The target was a phosphotyrosine protein phosphatase I domain-containing protein from Corynebacterium.

Target sequence: MSEILYVSGSNMGMSRIAEGLTRHVAPSVTVFSAGIDVDPDDRGVDEDARLACAEIGARCDGDPLQLTASLADRADVVVVLGDIDVSDHVAPDVATQRWEIRDPADDGIRGVERYRRLRDDLRERIIGVLKELGDDPTAH

Starting minibinder sequence: SLPELQEKLRARRILKAAAQGSKALHQQKVINTRRKGGDSPRARKAVANLKQNLKQIDKELAEDEAKEKALEKAVAEAEGQ

Predicted starting complex, target first:
Amino acid sequence: MSEILYVSGSNMGMSRIAEGLTRHVAPSVTVFSAGIDVDPDDRGVDEDARLACAEIGARCDGDPLQLTASLADRADVVVVLGDIDVSDHVAPDVATQRWEIRDPADDGIRGVERYRRLRDDLRERIIGVLKELGDDPTAH
Amino acid sequence: SLPELQEKLRARRILKAAAQGSKALHQQKVINTRRKGGDSPRARKAVANLKQNLKQIDKELAEDEAKEKALEKAVAEAEGQ
């Protein structure tokens, strides 16, 4: 059974969505998420992100978690969401992928619609990484 | 305002429904994992993860139900004004 770690900047949006979607499509897989620059006073997930996930039945919750080397070392794969530098926390021998994800906010798309688009993009990529790990959710 | 409270209640019910569905999914997955994998180390590890998720889901459901009830009361009070 695989352990997957999703990493983003704040761990209040994209990586929380990725974690929730992974748990939704492959509930047996151990999955968590973290951020490289977590504000210790931040709590929860962006409510529009939670709602976008819930619209397709997925839970998206939890408090932001700071990425550490210890957390990265537990994962079978670390998935880096976007153009962020994880080299201070993730050892070179840890299997790592990078996903280039366009944030709809860069096109002025905000609110729940922003997160619906992120959710749909991430869902396709999540199915792909699960297949690579032998945890294919479509194998029934 | 009443429309804002009604929107919050609708959103809360969507969140609760997702948690309820996730609980049912995880419960069924425990059953299926034990049936297919028996007592193998792989099956035991998967079941342990599923059960940990179920504990978190139950915590979230209790919170969602409490928030839903509070919003229902607030909506009813606003409708009576």

All structures and binding effects were computed rather than measured, and may be mistaken.

## Step 1: Ile14 and Arg42

Were the binder to take on Ile14 to Met and Arg42 to Ala, the predicted result would be weaker binding. On its first helix, Ile14 had rested against target Leu51 and Ala54, whereas methionine met Ala54 and Glu55. On its second, alanine gave up a marginal contact with target Met1. Binder Leu15 also shifted from target Ala54 to Leu51, and neither substitution could be blamed alone.

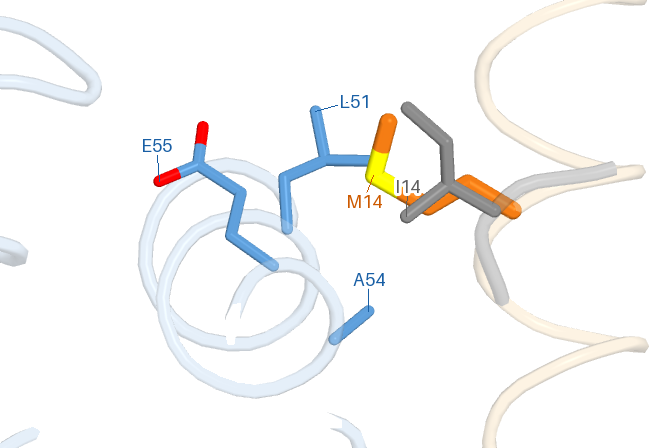
Ile14 to Met beside target Leu51, Ala54 and Glu55, with the old side chain gray, the new one orange and target residues blue. In every panel, a dashed line is a polar contact in that particular model; the description keeps to bonds found in a majority of the models.

## Step 2: Arg42

Under Arg42 to Met, predicted affinity fell sharply. The variant could not be placed reliably on the target, a larger effect than the arginine's faint contact with target Met1 could explain.

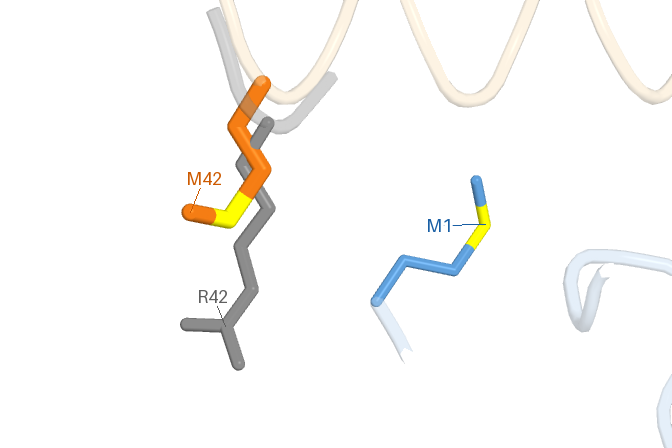
Arg42 to Met near target Met1, overlaid on the earlier pose.

## Step 3: Lys45

For the Lys45 to Met variant, binding was expected to be weaker than that of the incumbent, still the starting design. This second-helix lysine had grazed target Glu3, while methionine found no lasting partner. A weak charge attraction may have been lost.

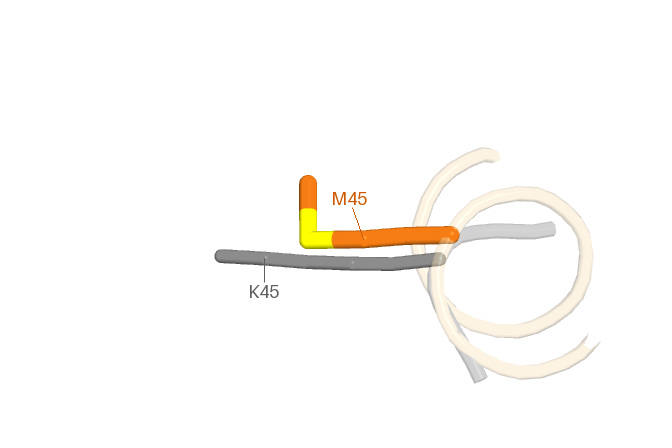
Lys45 to Met, with the old binder overlaid on the new pose and no target residue near enough to draw.

## Step 4: Leu25 and Arg42

Leu25 to Met with Arg42 to Leu was evaluated for its effect on binding, and the prediction was strongly unfavorable. First-helix Leu25 had lain against target Pro27, and the variant had no dependable binding mode. Since replacing binder Arg42 alone had been similarly costly, its removal may have sufficed.

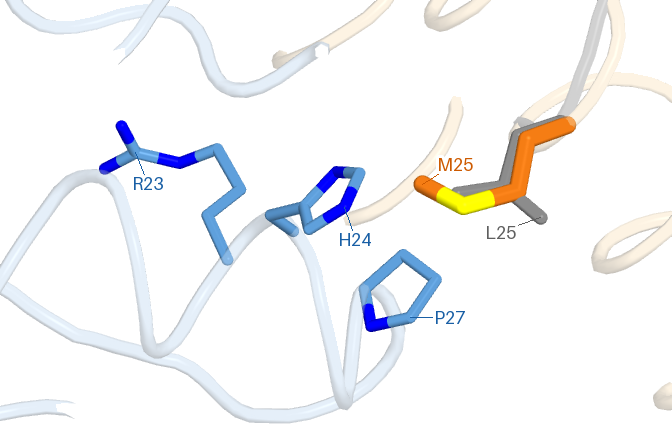
Leu25 to Met near target Arg23, His24 and Pro27, overlaid on the earlier pose.

## Step 5: Thr33 and Asn49

Bearing Thr33 to Asn and Asn49 to Asp, the binder was predicted to bind far less strongly, and its placement became uncertain. Thr33 had made no persistent contact, but second-helix Asn49 had hydrogen-bonded to the target backbone at Pro27, Ser28 and Val29. Aspartate lacks the amide donor and brings a charge, which plausibly suited this loop poorly, although it was not tested alone.

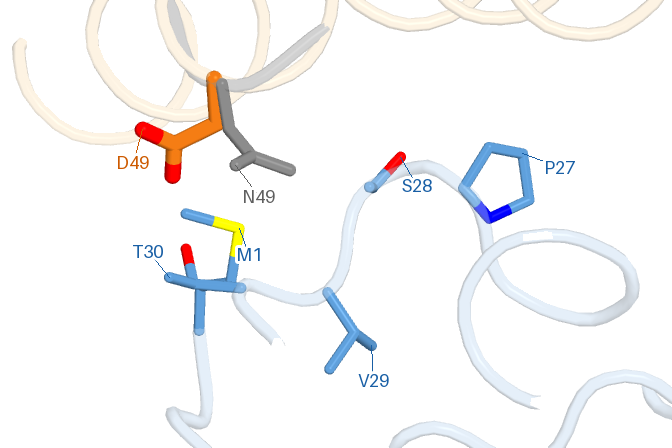
Asn49 to Asp near target Pro27, Ser28, Val29 and Thr30, overlaid on the earlier pose.

## Step 6: Leu15 and Ala46

Were the binder to adopt Leu15 to Ile and Ala46 to Ile, modelled binding would improve. First-helix Ile15 kept leucine's contacts with target Arg50 and Ala54 and added Leu51. Second-helix Ile46 settled against target Ser28, which alanine had only skimmed. Closer packing at either site could account for the gain, and both substitutions passed into the new incumbent.

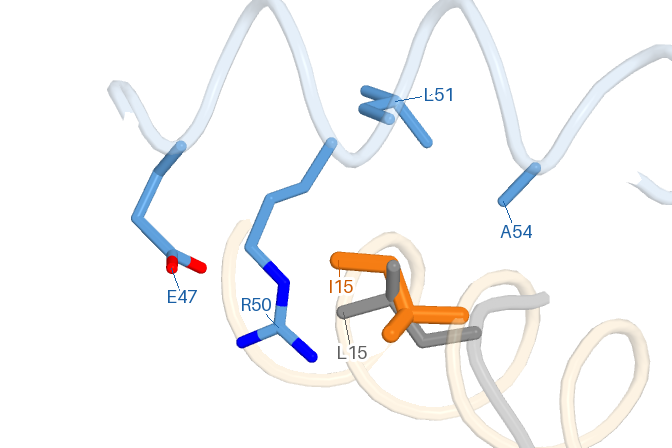
Leu15 to Ile beside target Glu47, Arg50, Leu51 and Ala54.

## Step 7: Ile46 and Glu60

Under Ile46 to Asn and Glu60 to Trp, computed affinity dropped steeply, and no reliable complex emerged. Ile46 had packed against target Ser28, while Glu60, further along the second helix, had formed salt bridges with target Arg50 and Arg59. Either the loss of nonpolar packing or the exchange of a carboxylate for a bulky ring could have been responsible.

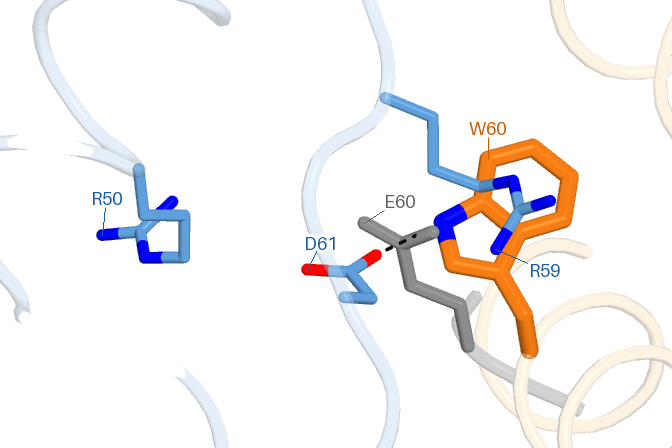
Glu60 to Trp beside target Arg50, Arg59 and Asp61.

## Step 8: Arg12 and Ser22

With Arg12 to Lys and Ser22 to Gly, both on the first helix, binding was expected to be on par with the incumbent's. Lysine preserved both the salt bridge to target Glu47 and the proximity to the like-charged Arg50. Glycine lost serine's contact with target Arg59 at no evident net cost. Neither was retained.

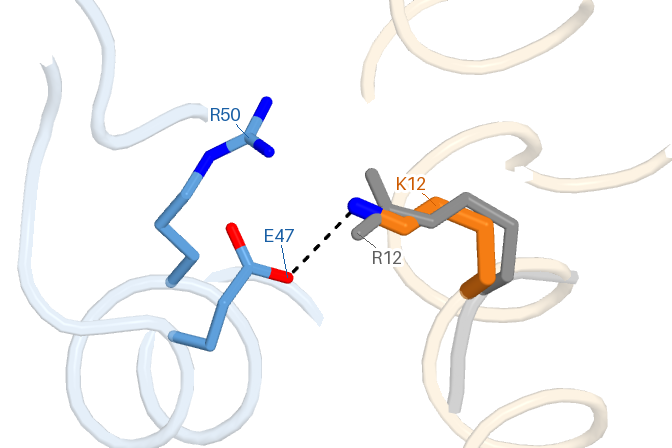
Arg12 to Lys beside target Glu47 and Arg50.

## Step 9: Ile15 and Leu50

Ile15 to Tyr with Leu50 to Arg was assessed, and the computed verdict was strongly unfavorable. Ile15 had fitted against target Arg50, Leu51 and Ala54, and binder Leu50 against target Pro27. The variant could not be positioned with confidence, so crowding by tyrosine and a misplaced charge on arginine remained conjectures.

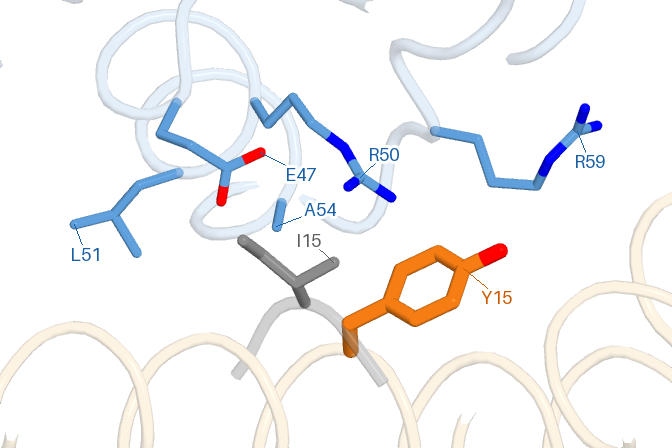
Ile15 to Tyr near target Arg50, Leu51 and Ala54, overlaid on the earlier pose.

## Step 10: Lys45

Bearing Lys45 to Arg, the binder was predicted to bind with essentially unchanged strength, and the incumbent stood. Both side chains merely brushed target Met1. Given the earlier loss with methionine, positive charge may have mattered more here than exact shape.

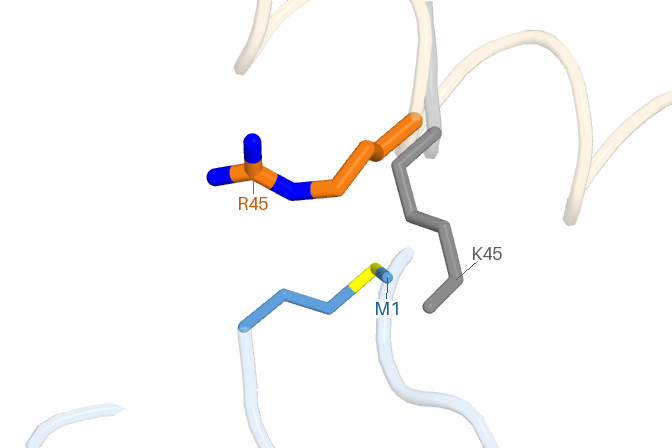
Lys45 to Arg beside target Met1.

## Step 11: Lys29

Were the binder to take on Lys29 to Ala, the predicted result would be stronger binding. This first-helix position lay at the fringe of target Pro27 and Ser28 before and after. Elsewhere, binder Glu60 gained packing against target Arg59, while binder Asn49 lost its hydrogen bonds to the backbone of target Pro27 and Val29. These shifts did not clearly explain the gain. The variant became the incumbent.

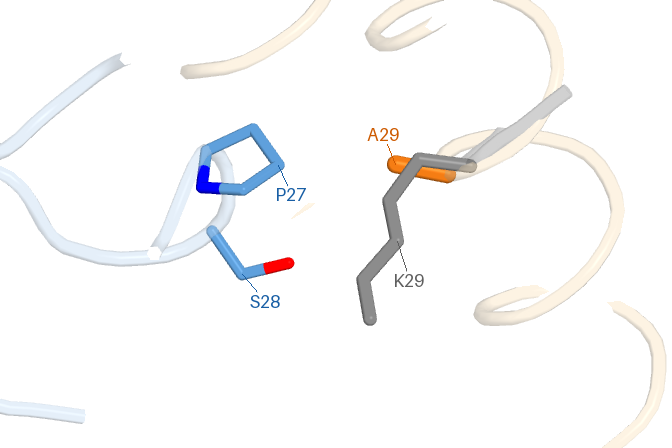
Lys29 to Ala beside target Pro27 and Ser28.

## Step 12: Ile14 and Ala19

Under Ile14 to Tyr and Ala19 to Glu, predicted affinity scarcely moved, and the pair was not kept. Tyrosine held on to target Leu51 but lost Ala54. Where first-helix Ala19 had hardly reached target Arg59, glutamate lay against it and formed a salt bridge with target Arg50, but also approached the target's negatively charged Asp61. Gains and penalties may have cancelled.

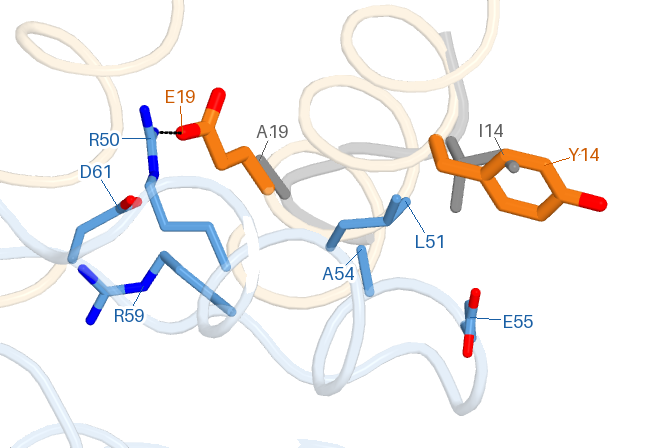
Ile14 to Tyr and Ala19 to Glu beside target Arg50, Leu51, Ala54, Arg59 and Asp61.

## Step 13: Ala18 and Ile57

For the variant combining Ala18 to Glu and Ile57 to Asp, expected binding was far weaker than the incumbent's, with no trustworthy bound arrangement. First-helix Ala18 had sat against target Ala54 and Gly57, probably leaving little room for a longer, charged residue. Second-helix Ile57 had leaned on target Arg59, and any attraction between aspartate and that arginine did not rescue the pair.

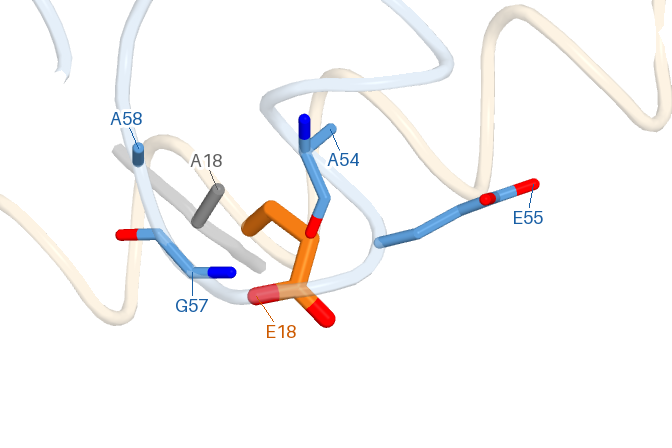
Ala18 to Glu beside target Ala54, Glu55, Gly57 and Ala58.

## Step 14: Arg12

Arg12 to Asn was evaluated for its effect on binding, and the prediction was neutral, leaving the incumbent in place. Asparagine made no sustained contact, giving up the salt bridge to target Glu47 but also removing a positive charge near target Arg50. The attraction and repulsion may have been roughly balanced.

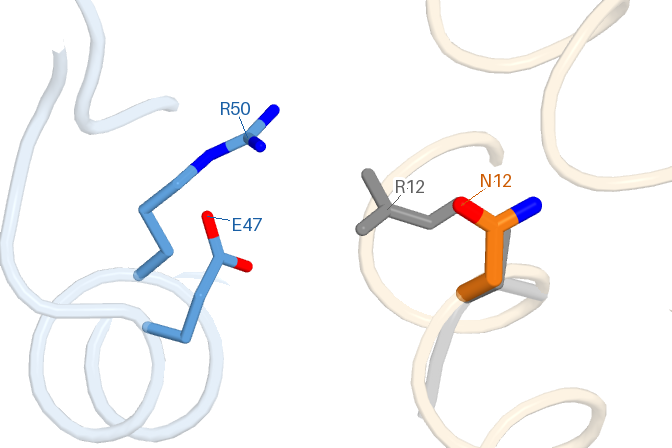
Arg12 to Asn beside target Glu47 and Arg50.

## Step 15: Arg12 and Lys45

Bearing Arg12 to Leu and Lys45 to Arg, the binder was modelled as binding about as strongly as the incumbent, which was kept. Neither new residue engaged the target steadily, so the salt bridge to target Glu47 disappeared, as did the packing that Lys45 by then made against target Met1. Both contacts appeared dispensable.

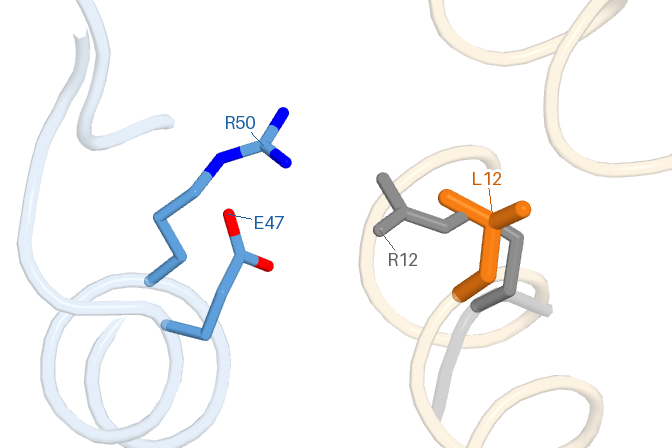
Arg12 to Leu beside target Glu47 and Arg50.

## Step 16: Ala18 and Lys45

Were the binder to acquire Ala18 to Arg and Lys45 to Arg, a large loss of binding would be expected. No convincing placement was found. Because Lys45 to Arg had been tolerated before, position 18 was the likelier cause, presumably because arginine could not fit where alanine met target Ala54 and Gly57.

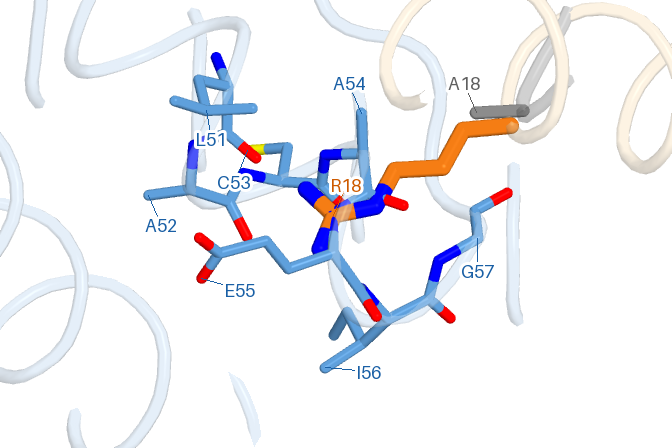
Ala18 to Arg near target Leu51 through Gly57, overlaid on the earlier pose.

## Step 17: Leu25

Under Leu25 to Trp, computed affinity moved far downward. Leucine had contacted target His24 and Pro27, whereas tryptophan kept only Pro27. Binder His26 also lost target Arg23 and Pro27, and binder Leu50 lost target Pro27, suggesting that the large ring pushed neighboring side chains off the surface.

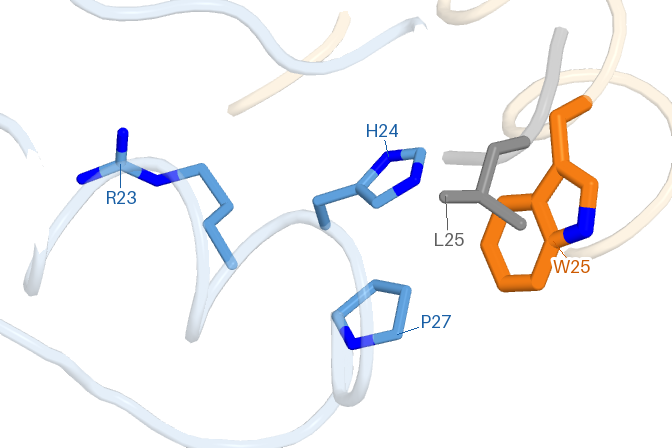
Leu25 to Trp beside target Arg23, His24 and Pro27.

## Step 18: Ala19 and Glu60

With Ala19 to Leu and Glu60 to Trp, binding was expected to be much weaker than the incumbent's, and the bound geometry was unresolved. Ala19 had only grazed target Arg59, whereas Glu60 had formed a salt bridge with it and packed against it and target Asp61. Both variants carrying Trp60 fared badly, which implicated that substitution without isolating it.

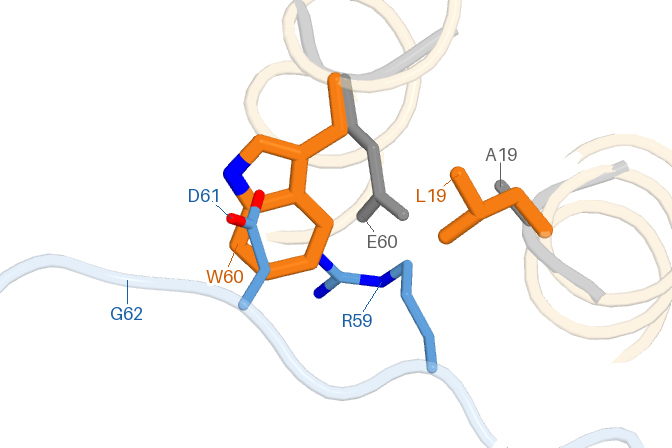
Glu60 to Trp and Ala19 to Leu near target Arg59, Asp61 and Gly62, overlaid on the earlier pose.

## The resulting design and the target's preferences

The best design was that of step 11, which carried Leu15 to Ile, Lys29 to Ala and Ala46 to Ile. Its interface was modelled with confidence, and it was predicted to bind far better than the start.

Final sequence: SLPELQEKLRARRIIKAAAQGSKALHQQAVINTRRKGGDSPRARKIVANLKQNLKQIDKELAEDEAKEKALEKAVAEAEGQ

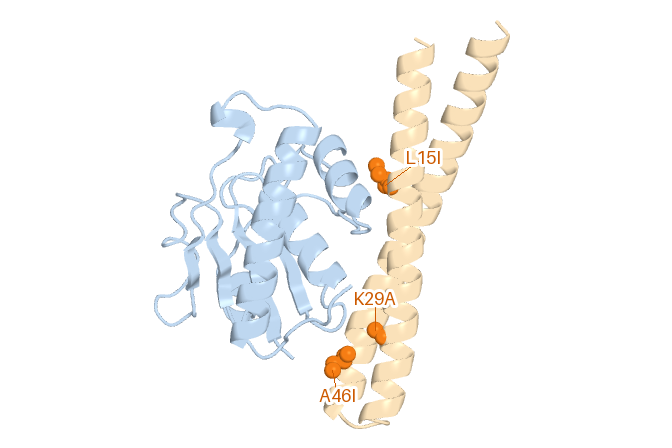
The final complex, with the target pale blue, the binder pale orange and the side chains that differ from the start as orange spheres.

The predictions favored compact nonpolar side chains against the target helix bearing Leu51 and Ala54, supplied by binder Ala11, Ile14, Ile15 and Ala18. Around target Pro27 and Ser28, they favored medium-sized aliphatic residues at binder positions 25, 46 and 50, accompanied by His26, a neutral Asn49 and alanine rather than lysine at 29. Target Arg59 was served by packing from binder Ile57 and a salt bridge from Glu60. Binder Arg42 and a positive residue at 45 also seemed worth keeping despite their sparse contacts, whereas position 12 accepted charged, polar and nonpolar residues.

The clearest things to avoid in the binder were tryptophan at 25 and methionine at 42 or 45, each tested alone. On the less certain evidence of paired substitutions, the predictions also disfavored long charged residues at 18, large aromatic rings at 15 or 60, and new charges at 49, 50 or 57.